# Recognition of an LptE family protein by a helical minibinder

The starting design is a 73-residue minibinder that rests its first and third helices against a bacterial LptE family protein. All structures and changes in binding described here are computed estimates, and none has been tested by experiment.

Target sequence: MPNFFNKITVIFSMAFLSSCGFYSFTGASISPDVKTVAVQYFPNRAATIQPTLSQVFTERLKDYFLEQTNLSLEADVGDLNFSGEIIKYEIKPIAIQANEQAAQNRLTIAVKVKFENTKDENKNFEQKFSRYMDYDSSQSLAEVEDNLIEQITNELAEDIFNKAVVNW

Starting binder sequence: QSDEEMDKLQSAKMAAMFEQAMEEVKLSDEDRAYVLEHYEKAKSGAANGGSLEEVNKEYAKAYLLLKARAAAQ

Structure prediction before any mutation:
Amino acid sequence: MPNFFNKITVIFSMAFLSSCGFYSFTGASISPDVKTVAVQYFPNRAATIQPTLSQVFTERLKDYFLEQTNLSLEADVGDLNFSGEIIKYEIKPIAIQANEQAAQNRLTIAVKVKFENTKDENKNFEQKFSRYMDYDSSQSLAEVEDNLIEQITNELAEDIFNKAVVNW
Amino acid sequence: QSDEEMDKLQSAKMAAMFEQAMEEVKLSDEDRAYVLEHYEKAKSGAANGGSLEEVNKEYAKAYLLLKARAAAQ
Repeated sequence: MPNFFNKITVIFSMAFLSSCGFYSFTGASISPDVKTVAVQYFPNRAATIQPTLSQVFTERLKDYFLEQTNLSLEADVGDLNFSGEIIKYEIKPIAIQANEQAAQNRLTIAVKVKFENTKDENKNFEQKFSRYMDYDSSQSLAEVEDNLIEQITNELAEDIFNKAVVNW
Repeated sequence: QSDEEMDKLQSAKMAAMFEQAMEEVKLSDEDRAYVLEHYEKAKSGAANGGSLEEVNKEYAKAYLLLKARAAAQ
């Protein structure tokens, strides 16, 4: 039996499964020698300080990796390392009506992320990620803010995850 | 603004938000005591010269705990 041909077939199958995403709904492709991830606290450095945002985002990024991978969290340094800061928390009116009132408001959250892969430095990056959600101007921010932050930080965590371990 | 000034501003905003929420939210005596314990821990860290980053984490945890217990009412 040509051992070389069988090895190529197995490698192809593993590559197909990873690229098709059949075993992962996120499509992650993580090297088998990567076992751990560390996520540092992301301090808030935006012009507008939302006081819980650092804690909510940092924990969401940790949870996203725990939910989507077999990686274990490390407190200080892992095989994968995330650090950075919150750089934007902004609300502005969108879609001004004829009475000069906004029909919607837009909450935008942006983070600056530094990522290090200790097993493959070619995967390292330092990049801004930004997401927003619109809400009806009839709703006060106080009524919707917690839900908006939850949804936006989830989208940011997904974008960061995809950049770090999917879109190599 | 320096990172220290930003952290001090965050601490001040969180403390003010927490105190306002405690006046407005109805909690059981047990939940109130538990939430206050976390808040006092954060205040103690700030008063004793603890790291501003760690103080801000503890303030955020106290506020999030307050909101979680209030939502369960």

Helix 1 follows a target loop. Its Asp3, Met6 and Asp7 surround the target's Arg45, while its Gln10, Lys13, Met14 and Met17 meet the target's Ile49 and Pro51. Helix 3 lies across the target's Tyr41, Thr52, Gln55 and Val56, and its Lys67 pairs with target Asp146.

## 1. D7K and L64F

Binder Asp7 forms a salt bridge with target Arg45, and binder Leu64 rests against target Thr52, Gln55 and Val56. Built from the starting design, the mutant is predicted to be much the weaker binder. No reliable pose emerges. Lysine may repel the arginine, or phenylalanine may crowd its neighbors.

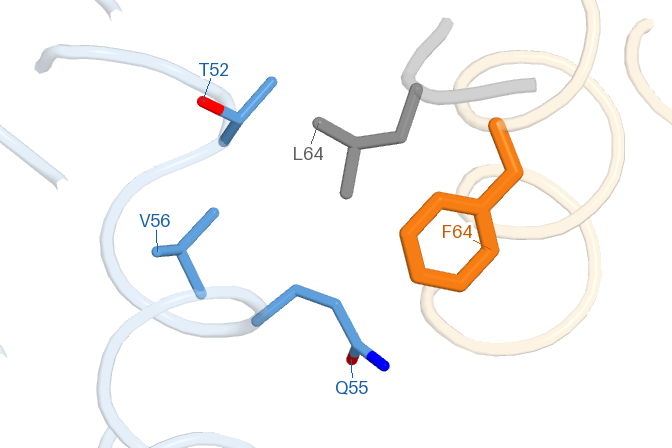
L64F overlaid on the earlier pose, with the old side chain gray, the new one orange, and target Thr52, Gln55 and Val56 blue. These views use one predicted model apiece and draw its polar contacts as dashes; the text follows the consensus of the predictions, so the two can differ.

## 2. M6I and L52I

Binder Met6 leans on target Arg45, while binder Leu52 has no lasting target contact. The bottom line is improved predicted binding, and this mutant becomes the running best.

In a shifted pose, Ile6 still meets the arginine and Ile52 grazes target Tyr41, Pro43 and Arg45. Binder Gln10 gains a hydrogen bond to the backbone of target Ala46, and binder Asn56 gains one to target Tyr41, though some packing is lost elsewhere. Either isoleucine may help reseat the helices.

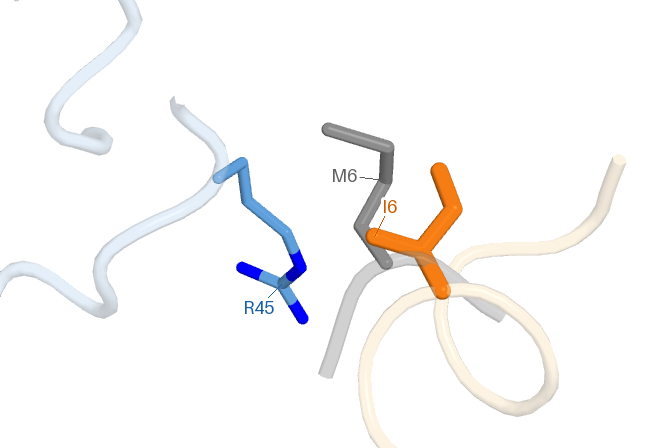
M6I beside target Arg45, with the old binder overlaid on the new pose.

## 3. A60M

Binder Ala60, in helix 3, only just reaches target Pro51 and Thr52. After A60M, the modeled interface is plausibly far more stable, and the edit is kept. Met60 packs against target Thr52 and Gln55, its long, flexible side chain probably filling space that alanine leaves empty.

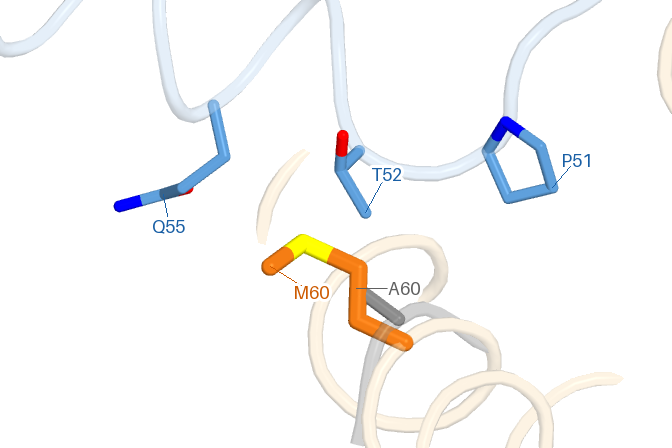
A60M with target Pro51, Thr52 and Gln55.

## 4. L65E

Binder Leu65, also in helix 3, makes no regular contact with the target. Given L65E, binding is expected to be greatly diminished. Glu65 finds no partner either, but the pose shifts and binder Gln10 loses its hold on target Asn44 and Arg45. The effect seems indirect, perhaps passing through the binder's own packing.

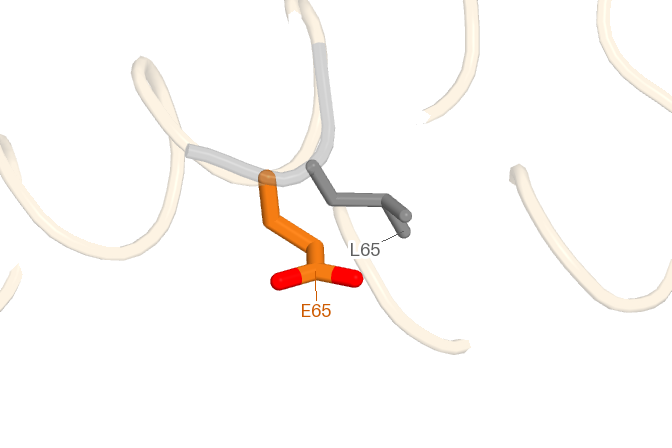
L65E, with the old binder overlaid on the new pose and no target residue near enough to draw.

## 5. M17L and L65E

Binder Met17 brushes target Ile49 and Pro51, while binder Leu65 lies off the interface. With these edits, predicted affinity falls. Neither new residue engages the target, and binder Tyr63 loses its hydrogen bond to target Gln50. L65E, unfavorable alone, could account for the decline.

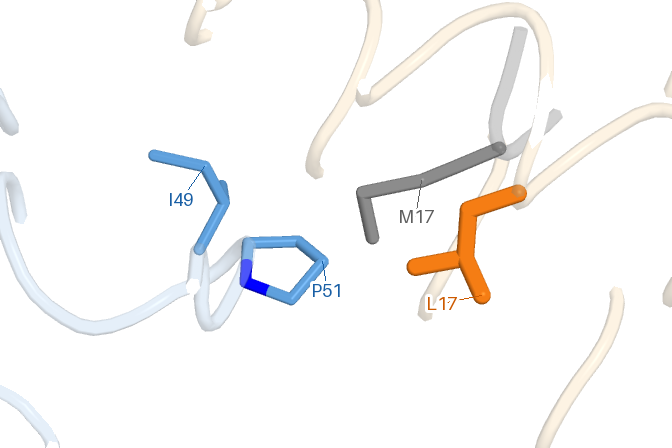
M17L with target Ile49 and Pro51.

## 6. M17I and Q20E

In helix 1, Met17 lightly touches target Ile49 and Pro51, and the binder's Gln20 has no settled partner. This form is predicted to grip the target about as tightly as the running best, which stands. Ile17 packs against target Ile49 and binder Glu20 stays free, suggesting a tolerant edge of the interface.

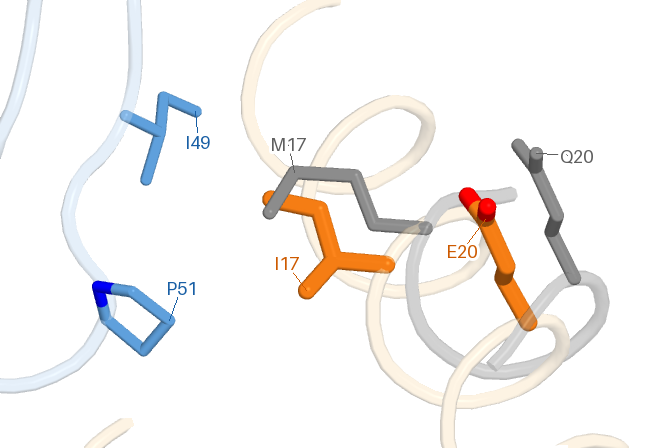
M17I and Q20E with target Ile49 and Pro51.

## 7. D3R and I6K

Binder Asp3 and Ile6 both press on target Arg45, with the aspartate forming a salt bridge despite lying near target Glu85. Made from the running best, the mutant is computed to be a far weaker binder. It has no dependable pose, probably because two new positive charges face the arginine.

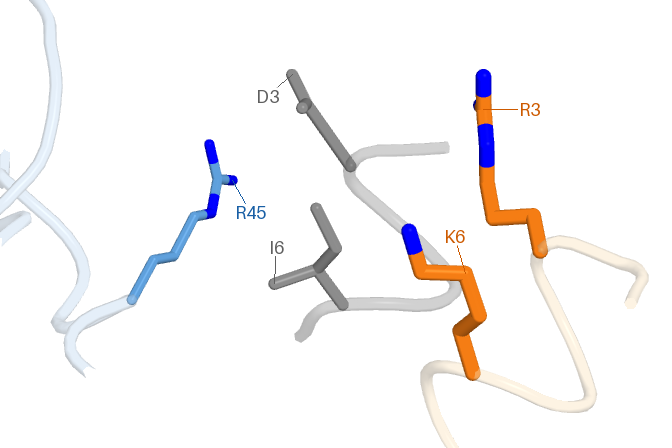
D3R and I6K overlaid on the earlier pose beside target Arg45.

## 8. I6D and M60N

Binder Ile6 contacts target Arg45, and binder Met60 covers target Thr52 and Gln55. The verdict is much poorer predicted binding. The mutant cannot be placed with confidence. Both edits trade a nonpolar side chain for a short polar one, so lost packing is a likely cause.

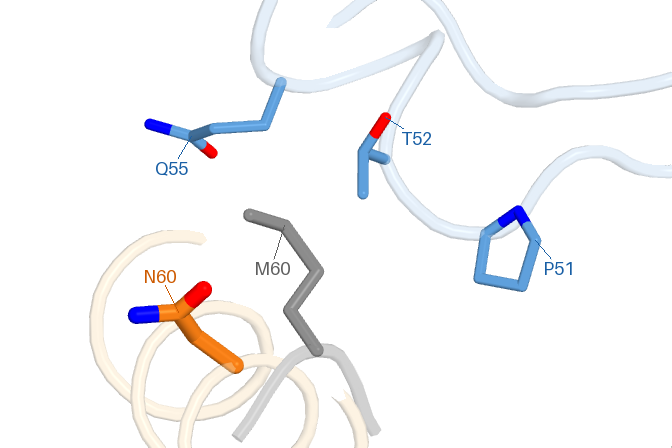
M60N overlaid on the earlier pose with target Pro51, Thr52 and Gln55.

## 9. A62V

Binder Ala62 sits in helix 3, outside the contact surface. After A62V, the modeled interface is plausibly about as stable as before, and the edit is not kept. Val62 also stays clear of the target, which may explain why its extra bulk matters little.

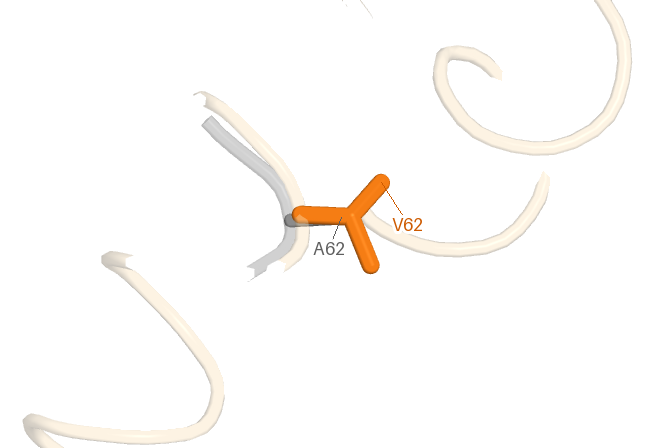
A62V, with no target residue close enough to show.

## 10. D7I and Q10E

Binder Asp7 pairs with target Arg45. Binder Gln10 hydrogen-bonds to the backbone of target Asn44 and Ala46 and lies against target Arg45 and Ile49. Given both edits, the expectation is sharply diminished binding.

In a shifted pose, Ile7 meets target Tyr41, while binder Glu10 bonds to target Tyr41, Ser54 and the Asn44 backbone. These contacts apparently cannot replace the salt bridge and the former fit along the loop.

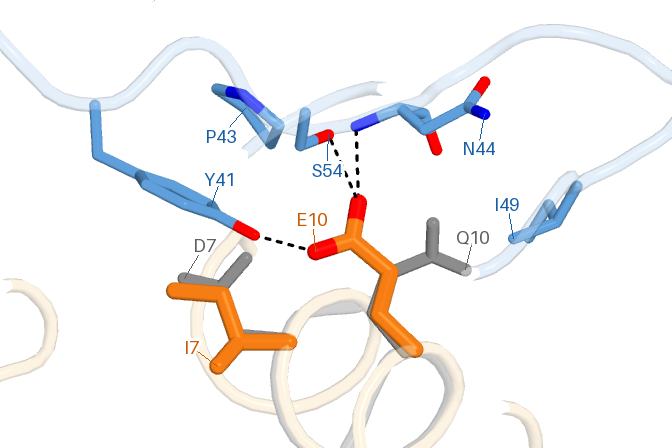
Q10E and D7I with target Tyr41, Pro43, Asn44, Ile49 and Ser54, the old binder overlaid on the new pose.

## 11. E53L and K67E

Binder Glu53 rests on target Tyr41 near target Glu59, and binder Lys67 bridges to target Asp146. With these edits, computed affinity falls steeply. No convincing pose results. Reversing the charge opposite the aspartate plausibly turns attraction into repulsion, though E53L may contribute too.

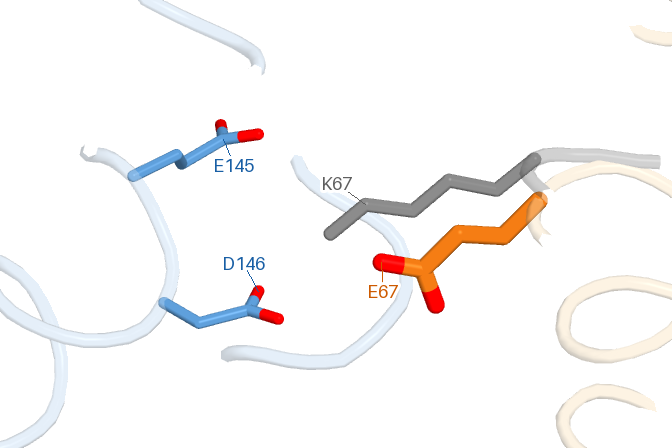
K67E overlaid on the earlier pose with target Glu145 and Asp146.

## 12. E53V and K57S

Binder Glu53 contacts target Tyr41, while binder Lys57 skims target Gln55. This form is predicted to grip the target far less tightly, and its placement is uncertain. Valine and serine are shorter and less favorable in helices, so both reach and helix stability may suffer.

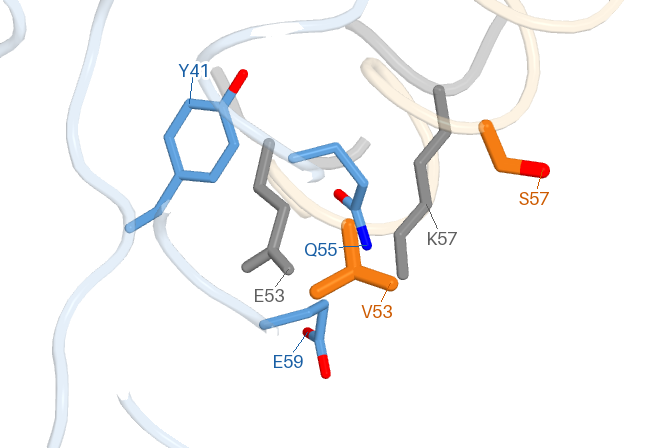
E53V and K57S overlaid on the earlier pose with target Tyr41, Gln55 and Glu59.

## 13. D7E and L64Q

Binder Asp7 bridges to target Arg45, and binder Leu64 now only grazes target Thr52. Derived from the running best, this mutant is predicted to be by far the weaker binder. No trustworthy pose is found. Glutamate keeps the charge but may overreach, while glutamine makes a nonpolar position polar, and either could be responsible.

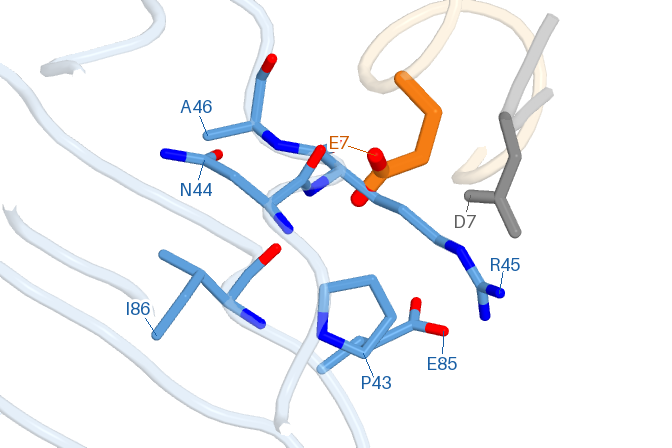
D7E overlaid on the earlier pose with target Pro43 through Ala46, Glu85 and Ile86.

## 14. A46K and E53K

The binder's Ala46, in helix 2, lies off the interface, and its Glu53 touches target Tyr41. The net result is much poorer predicted binding, with no well-defined pose. Lysine at binder position 53 might have suited nearby target Glu59, so the contacts offer no clear explanation.

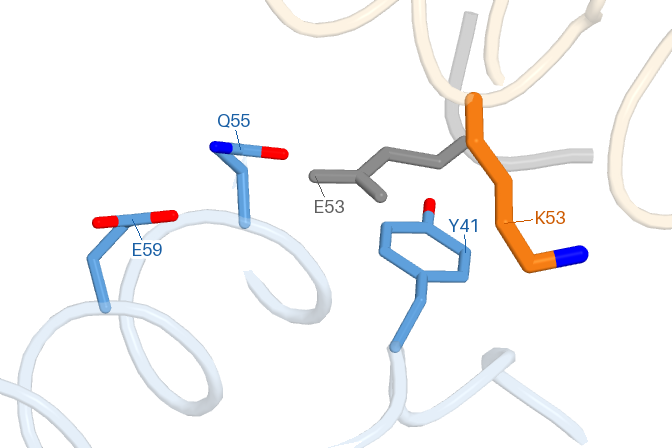
E53K with target Tyr41, Gln55 and Glu59.

## 15. F18L and L65E

Neither Phe18 in helix 1 nor Leu65 in helix 3 consistently touches the target. After both edits, the modeled interface is plausibly far more stable, and the mutant becomes the running best.

The new residues also stay off the target, but binder Met60 gains packing against target Pro51, as binder Leu64 does against target Thr52. Since L65E alone is unfavorable, F18L appears to make the difference, perhaps by changing how the helices settle together. Its effect without L65E is unknown.

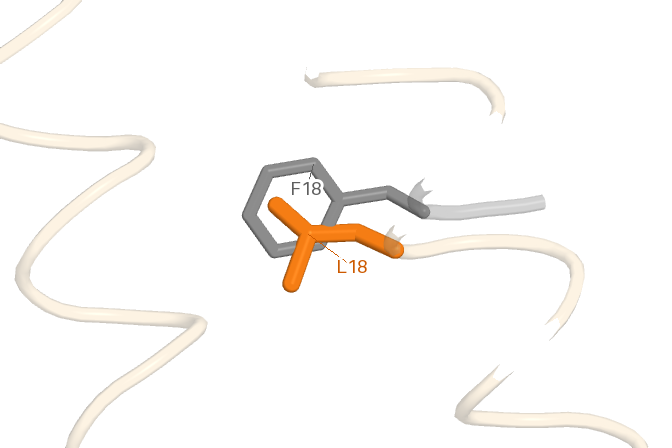
F18L, with no target residue near enough to appear.

## 16. L64Q

Binder Leu64 packs against target Thr52 in the running best. Given L64Q, binding is expected to be much diminished. Gln64 loses that contact, the pose shifts, and binder Gln10 gives up its bonds to the backbone of target Asn44 and Ala46. The leucine probably helps hold the whole binder in register.

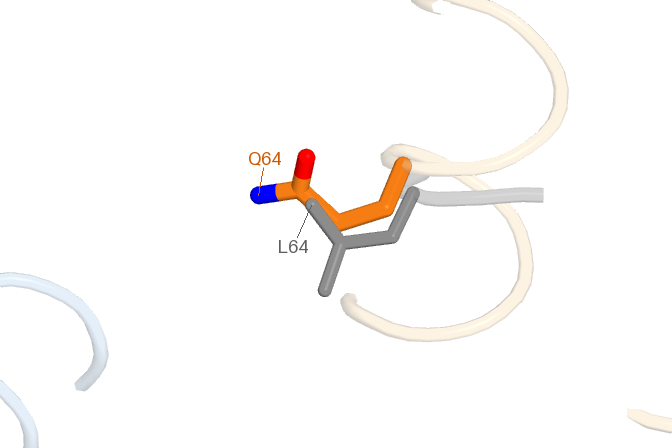
L64Q, with the old binder overlaid on the new pose and no target residue in drawing range.

## 17. M14L and E53H

Binder Met14 spans target Ile49 and Pro51, and binder Glu53 rests on target Tyr41. With these edits, predicted affinity falls sharply. Leu14 retains only the proline contact, while His53 still meets the tyrosine. The pose shifts, and binder Ile6 and Gln10 no longer pack against target Arg45. Leucine's shorter reach or the lost negative charge could be the cause.

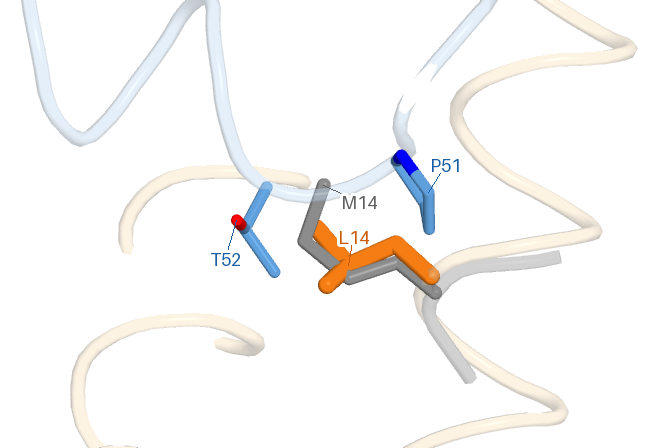
M14L with target Pro51 and Thr52, the old binder overlaid on the new pose.

## The final design and what the target favors

The best design overall carries M6I, F18L, L52I, A60M and L65E, and is predicted to bind far better than the start, in a confidently modeled pose.

Final binder sequence: QSDEEIDKLQSAKMAAMLEQAMEEVKLSDEDRAYVLEHYEKAKSGAANGGSIEEVNKEYMKAYLELKARAAAQ

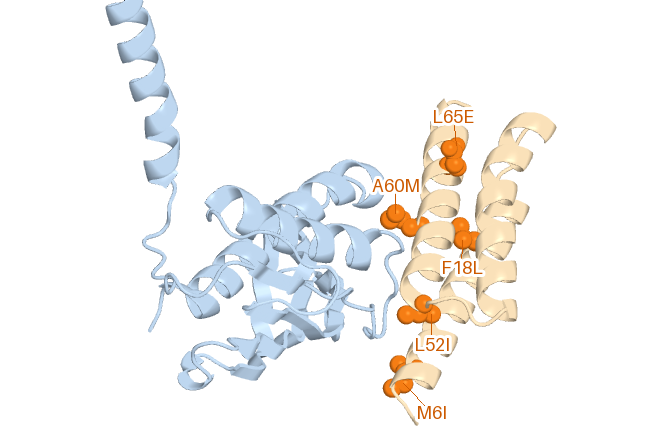
The final complex, with the target pale blue, the binder pale orange and side chains that differ from the start as orange spheres.

On helix 1, the predictions favor aspartates at positions 3 and 7 and a nonpolar residue at 6, all around target Arg45. They also favor glutamine at 10 to bond with the loop backbone, and methionine at 14 to cover target Ile49 and Pro51. These preferences are inferred from paired edits.

On helix 3, single edits support a long nonpolar side chain at 60 and leucine at 64, over the target patch of Pro51, Thr52 and Gln55, where binder Tyr63 also packs. Binder Glu53 and Asn56 hold target Tyr41, and binder Lys67 complements target Asp146.

The predictions argue against positive charge facing target Arg45, negative charge facing target Asp146, and polar replacements at binder positions 6, 60 and 64. Every mutant replacing binder Glu53 also fares poorly, though always with a second edit. Binder positions outside the interface, such as 18 and 65, are best judged together, since an edit that is unfavorable alone can belong to a favorable pair.